This site on a bacterial UBP-type domain-containing protein poses a problem of mixed chemistry. Acidic and basic side chains lie among aromatic rings and exposed loop backbone, so an antibody has to satisfy both kinds of charge while fitting the surface between them.

Target sequence: MLNERCIHIKALATMKHPKRRECEECVQIGAEWVHLRTCQECGGTRCCDSSPRKHASKHARATKHPVIASAGPGERWLYCYPDDAFAEY

Starting antibody Fv: VH: QVQLVQSGAEVKKPGASVKVSCKASGYTSTSDLINWVRQAPGQGLEWMGWISLSRGITNYAQKVQGRVTMTADTSTSTAYMDLRSLRSDDTAVYYCARTNEYYFEGAMDVWGQGTTVTVSS VL: DIVMTQTPLSLSVTPGQPASISCKSSQSLLDDNGMTRLYWYLQKPGQPPQLLIYKVSKRFSGVPDRFSGSGSGTDFTLKISRVEAEDVGIYYCMQNVDGTATFGQGTKVEIK

Computed backbone of the complex, before any changes:
Amino acid sequence: MLNERCIHIKALATMKHPKRRECEECVQIGAEWVHLRTCQECGGTRCCDSSPRKHASKHARATKHPVIASAGPGERWLYCYPDDAFAEY
Amino acid sequence: QVQLVQSGAEVKKPGASVKVSCKASGYTSTSDLINWVRQAPGQGLEWMGWISLSRGITNYAQKVQGRVTMTADTSTSTAYMDLRSLRSDDTAVYYCARTNEYYFEGAMDVWGQGTTVTVSS
Amino acid sequence: DIVMTQTPLSLSVTPGQPASISCKSSQSLLDDNGMTRLYWYLQKPGQPPQLLIYKVSKRFSGVPDRFSGSGSGTDFTLKISRVEAEDVGIYYCMQNVDGTATFGQGTKVEIK
């Protein structure tokens, strides 16, 4: 994969995992989500782009936090928004 | 590589139901949606909906809402599409296709071979 | 629903010559995250569709560089710089901005 070219992924020392398996913003408004992503900068867990609200991507755009990890059971992959880079760990 | 293998051709009468299966092999740990797309003879592609394999959450096209049920069996990595109250204009090839949010960012990158469903009196 | 309109619906091309297919959407394909959700597929005779281009202009794995996509907003184009016999088939544009997908009507490309 292209993780060798992405400094944001390479800079991750440890993985942040979800505190709860829920979208923290969706629960506040009673919205539903499809899949979850955990921001590797702040540790917040938010819904994916297949979800109506797309909170993870919106958060990344607003904050410039570069990398998310899947919060799905058994899923071990990362995505970096600025570099459009995918990596498995 | 991920492969999608569908069940065989079906011939049905109007008013019946059909259930098409789509088995994923070579599946990775990434979250995926299985889309169902149909193509009537000589016509273009029509999206019917998708299902999340891991959560079973569905999203149906408005035109088939109420007649379609999509389910998934995570233990066998198999998605199912059950279309009820069949009409002659449901005659089509039914494809399953996966999307992943980050592998090619929502593109339907892997397609099944198609299942021909013929509805005739 | 977002309507996707392709032109032309049929195209006959001399081998080695370029081809260009237009796809216009009834509304912007830019989602809330700044991603333009426009994709191109090829359906060769007797085969299921296959992905060619994602996110307007990115080639799928193994797709030759004679295929290129461009456009923004509501106007998109697929170009084939030199059409070959293996490029024959029906080309579809697709969008999935709001989690639902719609396809263009298709453009049949054939060799004359």

All structures here, and all gains, losses and ties, were computed rather than measured. Numbering runs sequentially along each chain. Antibody residues are marked heavy or light, and the rest belong to the target. Each variant was built on the baseline, the best design up to that point.

## Variant 1: heavy S54R, light K55S

Heavy S54 grazed H35, and light K55 formed a salt bridge with D84. The variant was predicted to bind worse. It gave no reliable pose, though serine could not have kept that charge pair, which may explain the loss.

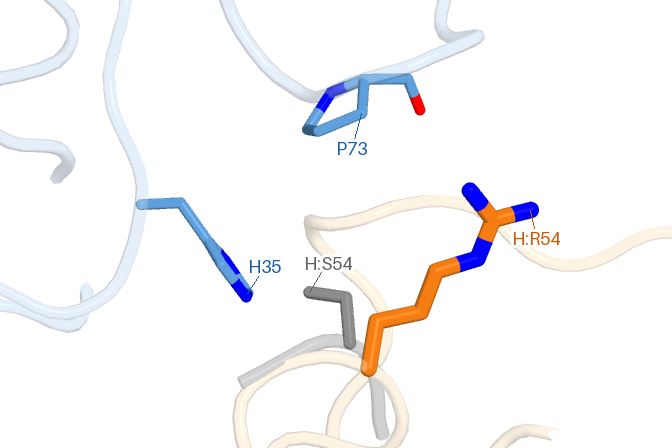
Heavy S54R near target H35 and P73, overlaid on the baseline pose, with the old side chain gray, the new one orange and target residues blue. In every panel, a dashed line is a polar contact in that particular model; some don't hold up in repeat predictions, and the text doesn't count them.

## Variant 2: heavy T30N, heavy L33I

In CDR-H1, heavy T30 rested against W77, while heavy L33 brushed V34, H35 and S50. Predicted binding was worse. The variant could not be placed with confidence, leaving the cause unclear.

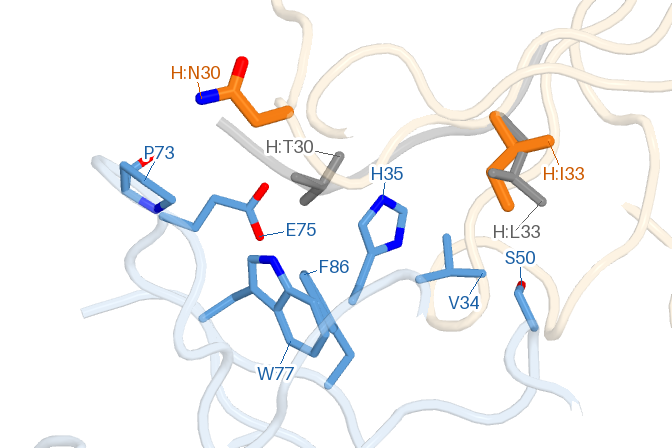
Heavy T30N and L33I overlaid on the baseline pose, near target V34, H35, S50 and W77.

## Variant 3: heavy I57L, heavy Y102I

Heavy I57 touched V34, and heavy Y102 lay against the aromatic cluster of W77, Y79 and F86. This pair was predicted to bind worse. No dependable pose emerged, but branched isoleucine may have fitted those rings poorly.

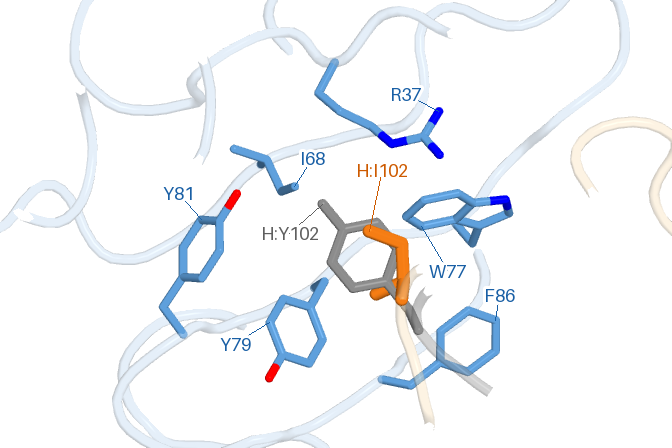
Heavy Y102I beside target W77, Y79 and F86.

## Variant 4: heavy D32Y, light N33S

Heavy D32 only skimmed H35. Light N33, in CDR-L1, hydrogen-bonded to D49, S57 and the K58 backbone. The variant was predicted to bind far better and became the baseline.

Heavy Y32 still hardly met H35, while light S33 now leaned on K54. Light D31 also reached K54, and heavy S29 gained a hydrogen bond to E75. The smaller serine may have let its loop settle differently, but neither mutation was tested alone.

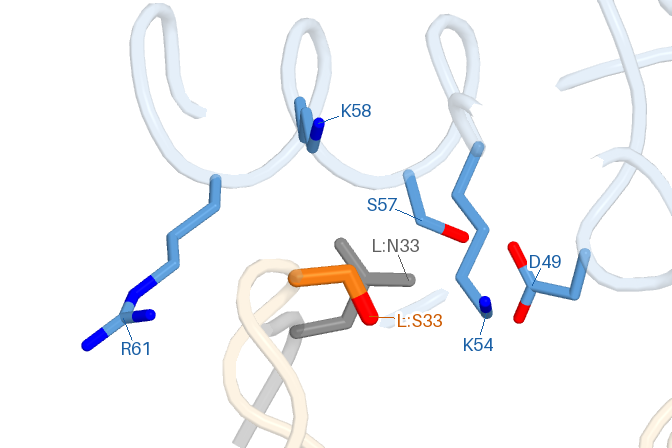
Light N33S among target D49, K54, S57 and K58.

## Variant 5: heavy T28N, light S33Q

Heavy T28 had no consistent contact, and light S33 sat against K54. Binding was predicted to be far worse.

Heavy N28 made only glancing contacts. Light Q33 touched K54 and K58 and hydrogen-bonded to S57 and R61, but light D31 and light V97 lost their hold on K54. The longer side chain may have made its contacts at its neighbors' expense.

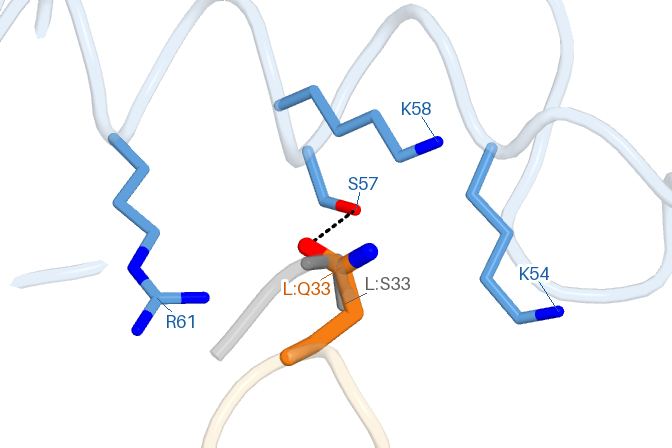
Light S33Q with target K54, S57, K58 and R61.

## Variant 6: heavy R55W, light R37Q

Heavy R55 hydrogen-bonded to the backbone of W33 and V34. Light R37 touched K54 and formed a salt bridge with D49. Without these arginines, the antibody was predicted to bind far worse. Its pose was uncertain, but removing two polar anchors together is a plausible cause.

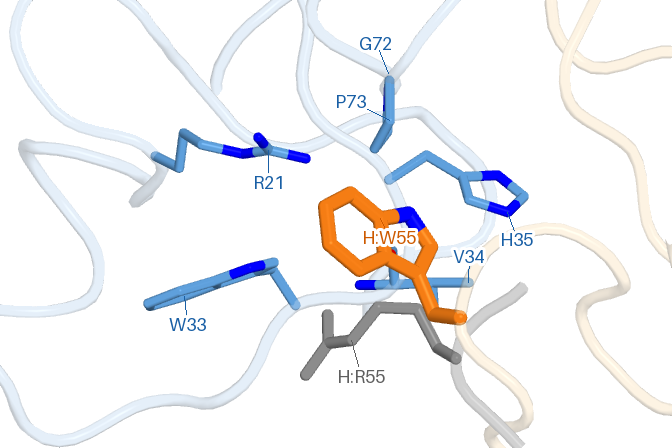
Heavy R55W near target W33, V34 and H35.

## Variant 7: heavy S52Q, light S33E

Heavy S52 hydrogen-bonded to H35, and light S33 contacted K54. The prediction was for far worse binding, with no trustworthy pose. Glutamate might seem suited to the nearby lysines, but either position may have lacked room for a longer side chain.

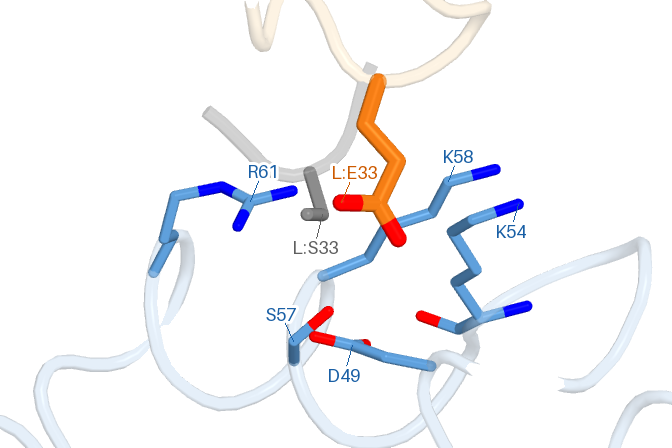
Light S33E near target D49, K54 and K58.

## Variant 8: heavy R55K, light S33N

Heavy R55 held the W33 and V34 backbone, while light S33, here returned to asparagine, touched K54. This variant was predicted to bind far worse and yielded no clear pose. Lysine keeps arginine's charge but lacks its flat array of hydrogen-bond donors. That difference, the reversion or both could have been responsible.

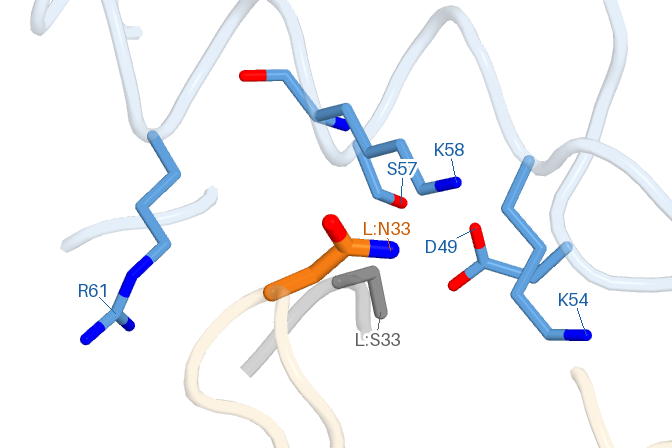
Light S33N beside target D49, K54 and S57.

## Variant 9: heavy Y103F, light G34S

Heavy Y103 lay against F86, and light G34 just reached R61. The result was worse predicted binding.

Heavy F103 kept the F86 contact, and light S34 pressed against R61. Elsewhere, some contacts formed, but light K58 lost its salt bridge with D84 and light R37 its packing against D49. Replacing a flexible glycine may have shifted the light chain's fit, though the missing tyrosine hydroxyl could also have mattered.

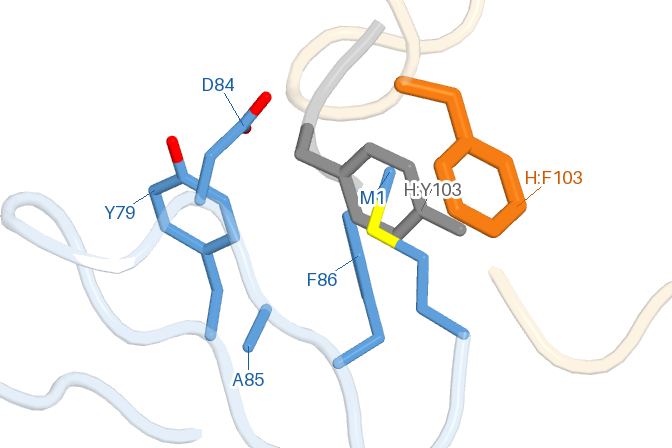
Heavy Y103F with target Y79, D84 and F86.

## Variant 10: heavy S31K, heavy Y102R

Heavy S31 touched H35 and hydrogen-bonded to E75 through both side chain and backbone. Heavy Y102 rested on W77. Together, the mutations were predicted to make binding worse.

Heavy R102 lay along W77 and F86 and formed a salt bridge with E88. Heavy K31 bonded to the P73 backbone, but the E75 hydrogen bonds from heavy positions 29 and 31 vanished, which probably cost more than the new contacts supplied.

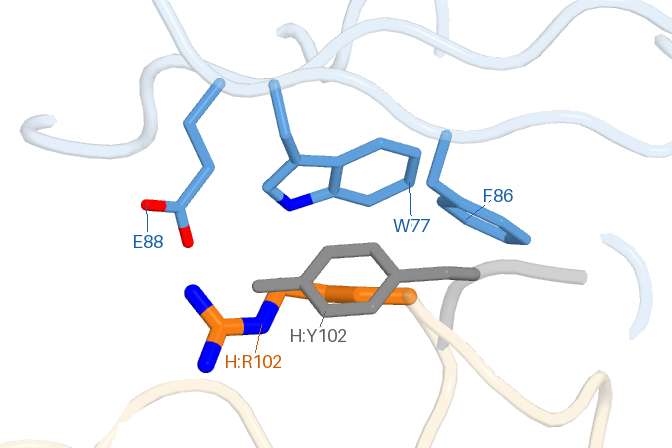
Heavy Y102R with target W77, F86 and E88.

## Variant 11: heavy Y102R, heavy F104I

In CDR-H3, heavy Y102 contacted W77, whereas heavy F104 had no lasting contact. This combination was predicted to bind better and became the baseline.

Heavy R102 again met W77, F86 and E88, and heavy I104 stayed off the target. Hydrogen bonds appeared from heavy S54 to H35 and from light K55 to Y79. Arginine can lie against rings while pairing with an acid, which likely suited this patch, although heavy I104 may have helped indirectly. The contrast also pointed to heavy S31K as the liability in variant 10.

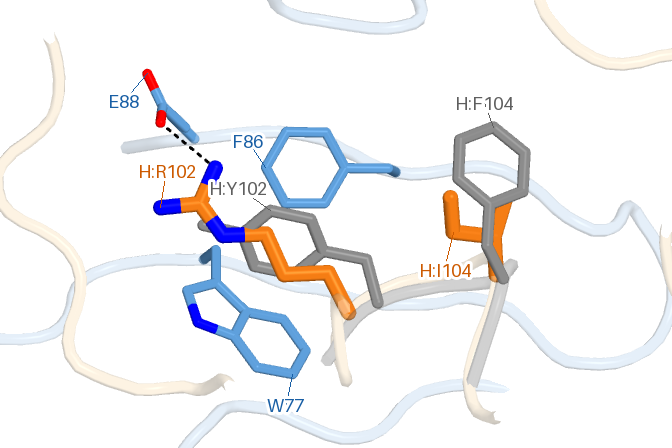
Heavy Y102R and F104I, shown with target W77, F86 and E88.

## Variant 12: heavy S31N, heavy R102P

Heavy S31 hydrogen-bonded to E75, and heavy R102 engaged W77, F86 and E88. Predicted binding was essentially unchanged, so the baseline stayed.

Heavy N31 hydrogen-bonded to both H35 and E75. Heavy P102 kept the ring contacts without the salt bridge. Either that bridge contributed little or the asparagine made up for it.

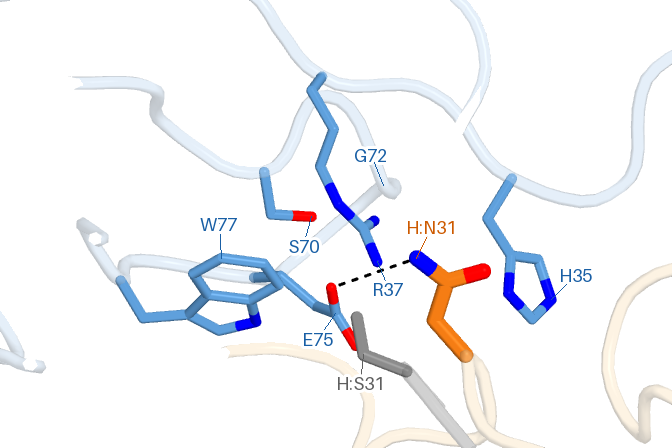
Heavy S31N near target H35 and E75.

## Variant 13: heavy L33I, heavy R55I

Heavy L33 lightly touched V34, H35 and S50, and heavy R55 bonded to the W33 and V34 backbone. The variant was predicted to bind worse.

Both isoleucines found packing partners: H35 and S50 for heavy I33, and V34 for heavy I55. A hydrocarbon side chain cannot donate hydrogen bonds, however, and the extra packing apparently failed to replace them.

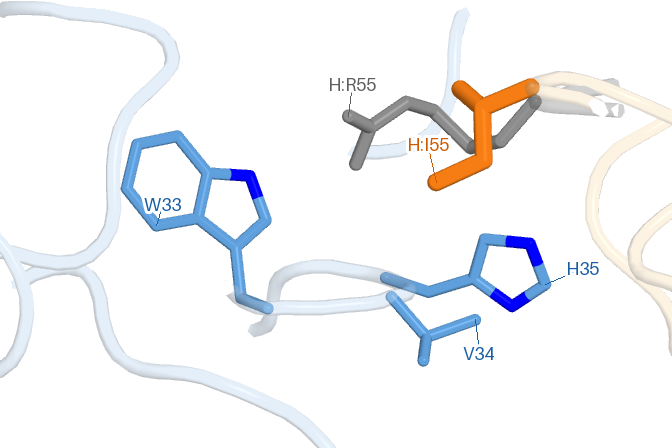
Heavy R55I beside target W33, V34 and H35.

## Variant 14: heavy S52T, heavy S54E

Both of these CDR-H2 serines hydrogen-bonded to H35. Replacing them led to worse predicted binding. Heavy T52 merely rested against H35, and heavy E54 against P73. Losing the two bonds was the likely cost, and even threonine's hydroxyl did not stand in for serine's.

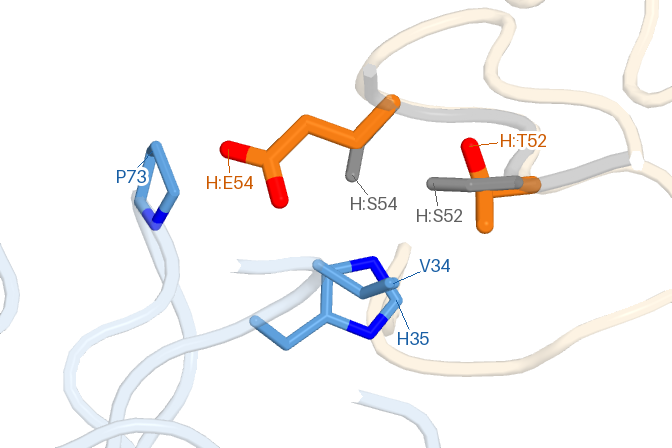
Heavy S52T and S54E with target V34, H35 and P73.

## Variant 15: heavy E101Q, heavy E105K

Both glutamates formed salt bridges with target R37, although heavy E105 also sat near the like-charged D49. The variant was predicted to bind worse.

Heavy Q101 retained hydrogen bonds to H35 and S50, and heavy K105 paired with D49, but neither held target R37. Relieving one apparent repulsion seems not to have repaid the lost attractions.

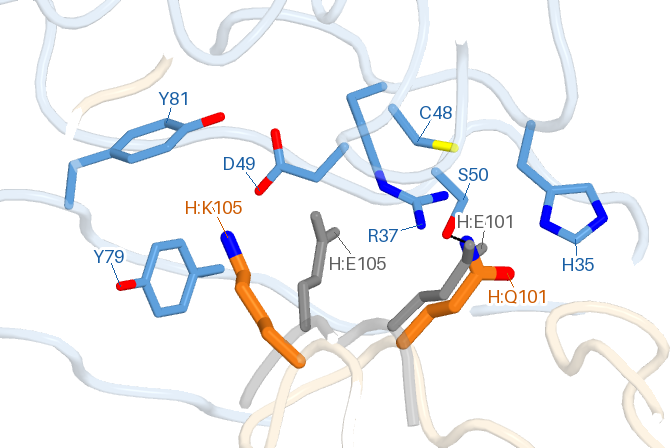
Heavy E101Q and E105K around target H35, R37, D49 and S50.

## What this target wants

The best design was variant 11: VH: QVQLVQSGAEVKKPGASVKVSCKASGYTSTSYLINWVRQAPGQGLEWMGWISLSRGITNYAQKVQGRVTMTADTSTSTAYMDLRSLRSDDTAVYYCARTNERYIEGAMDVWGQGTTVTVSS VL: DIVMTQTPLSLSVTPGQPASISCKSSQSLLDDSGMTRLYWYLQKPGQPPQLLIYKVSKRFSGVPDRFSGSGSGTDFTLKISRVEAEDVGIYYCMQNVDGTATFGQGTKVEIK

It carried heavy D32Y, Y102R and F104I together with light N33S. It was predicted to bind far better than the start, with moderate confidence in the modelled interface.

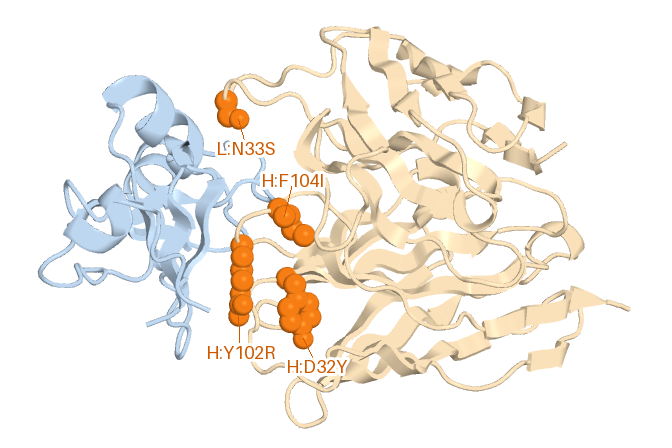
The final complex, with the target pale blue, the antibody pale orange and side chains that differ from the start as orange spheres.

Because mutations came in pairs, preferences at single positions remain inferences. On the heavy chain, the predictions favored a short polar residue at 31 for E75, serines at 52 and 54 for H35, and arginine at 55 for the W33 and V34 backbone. They also favored acids at heavy 101 and 105 facing target R37. Heavy 102 and 103 covered the aromatic cluster with arginine and tyrosine, and proline was tolerated at the former alongside heavy N31.

On the light chain, the predictions favored a small serine at 33 beside target K54, with light R37 and light K55 answering D49 and D84. They argued against lengthening light 33, swapping the hydrogen-bonding serines for long charged side chains, and trading polar anchors for extra packing.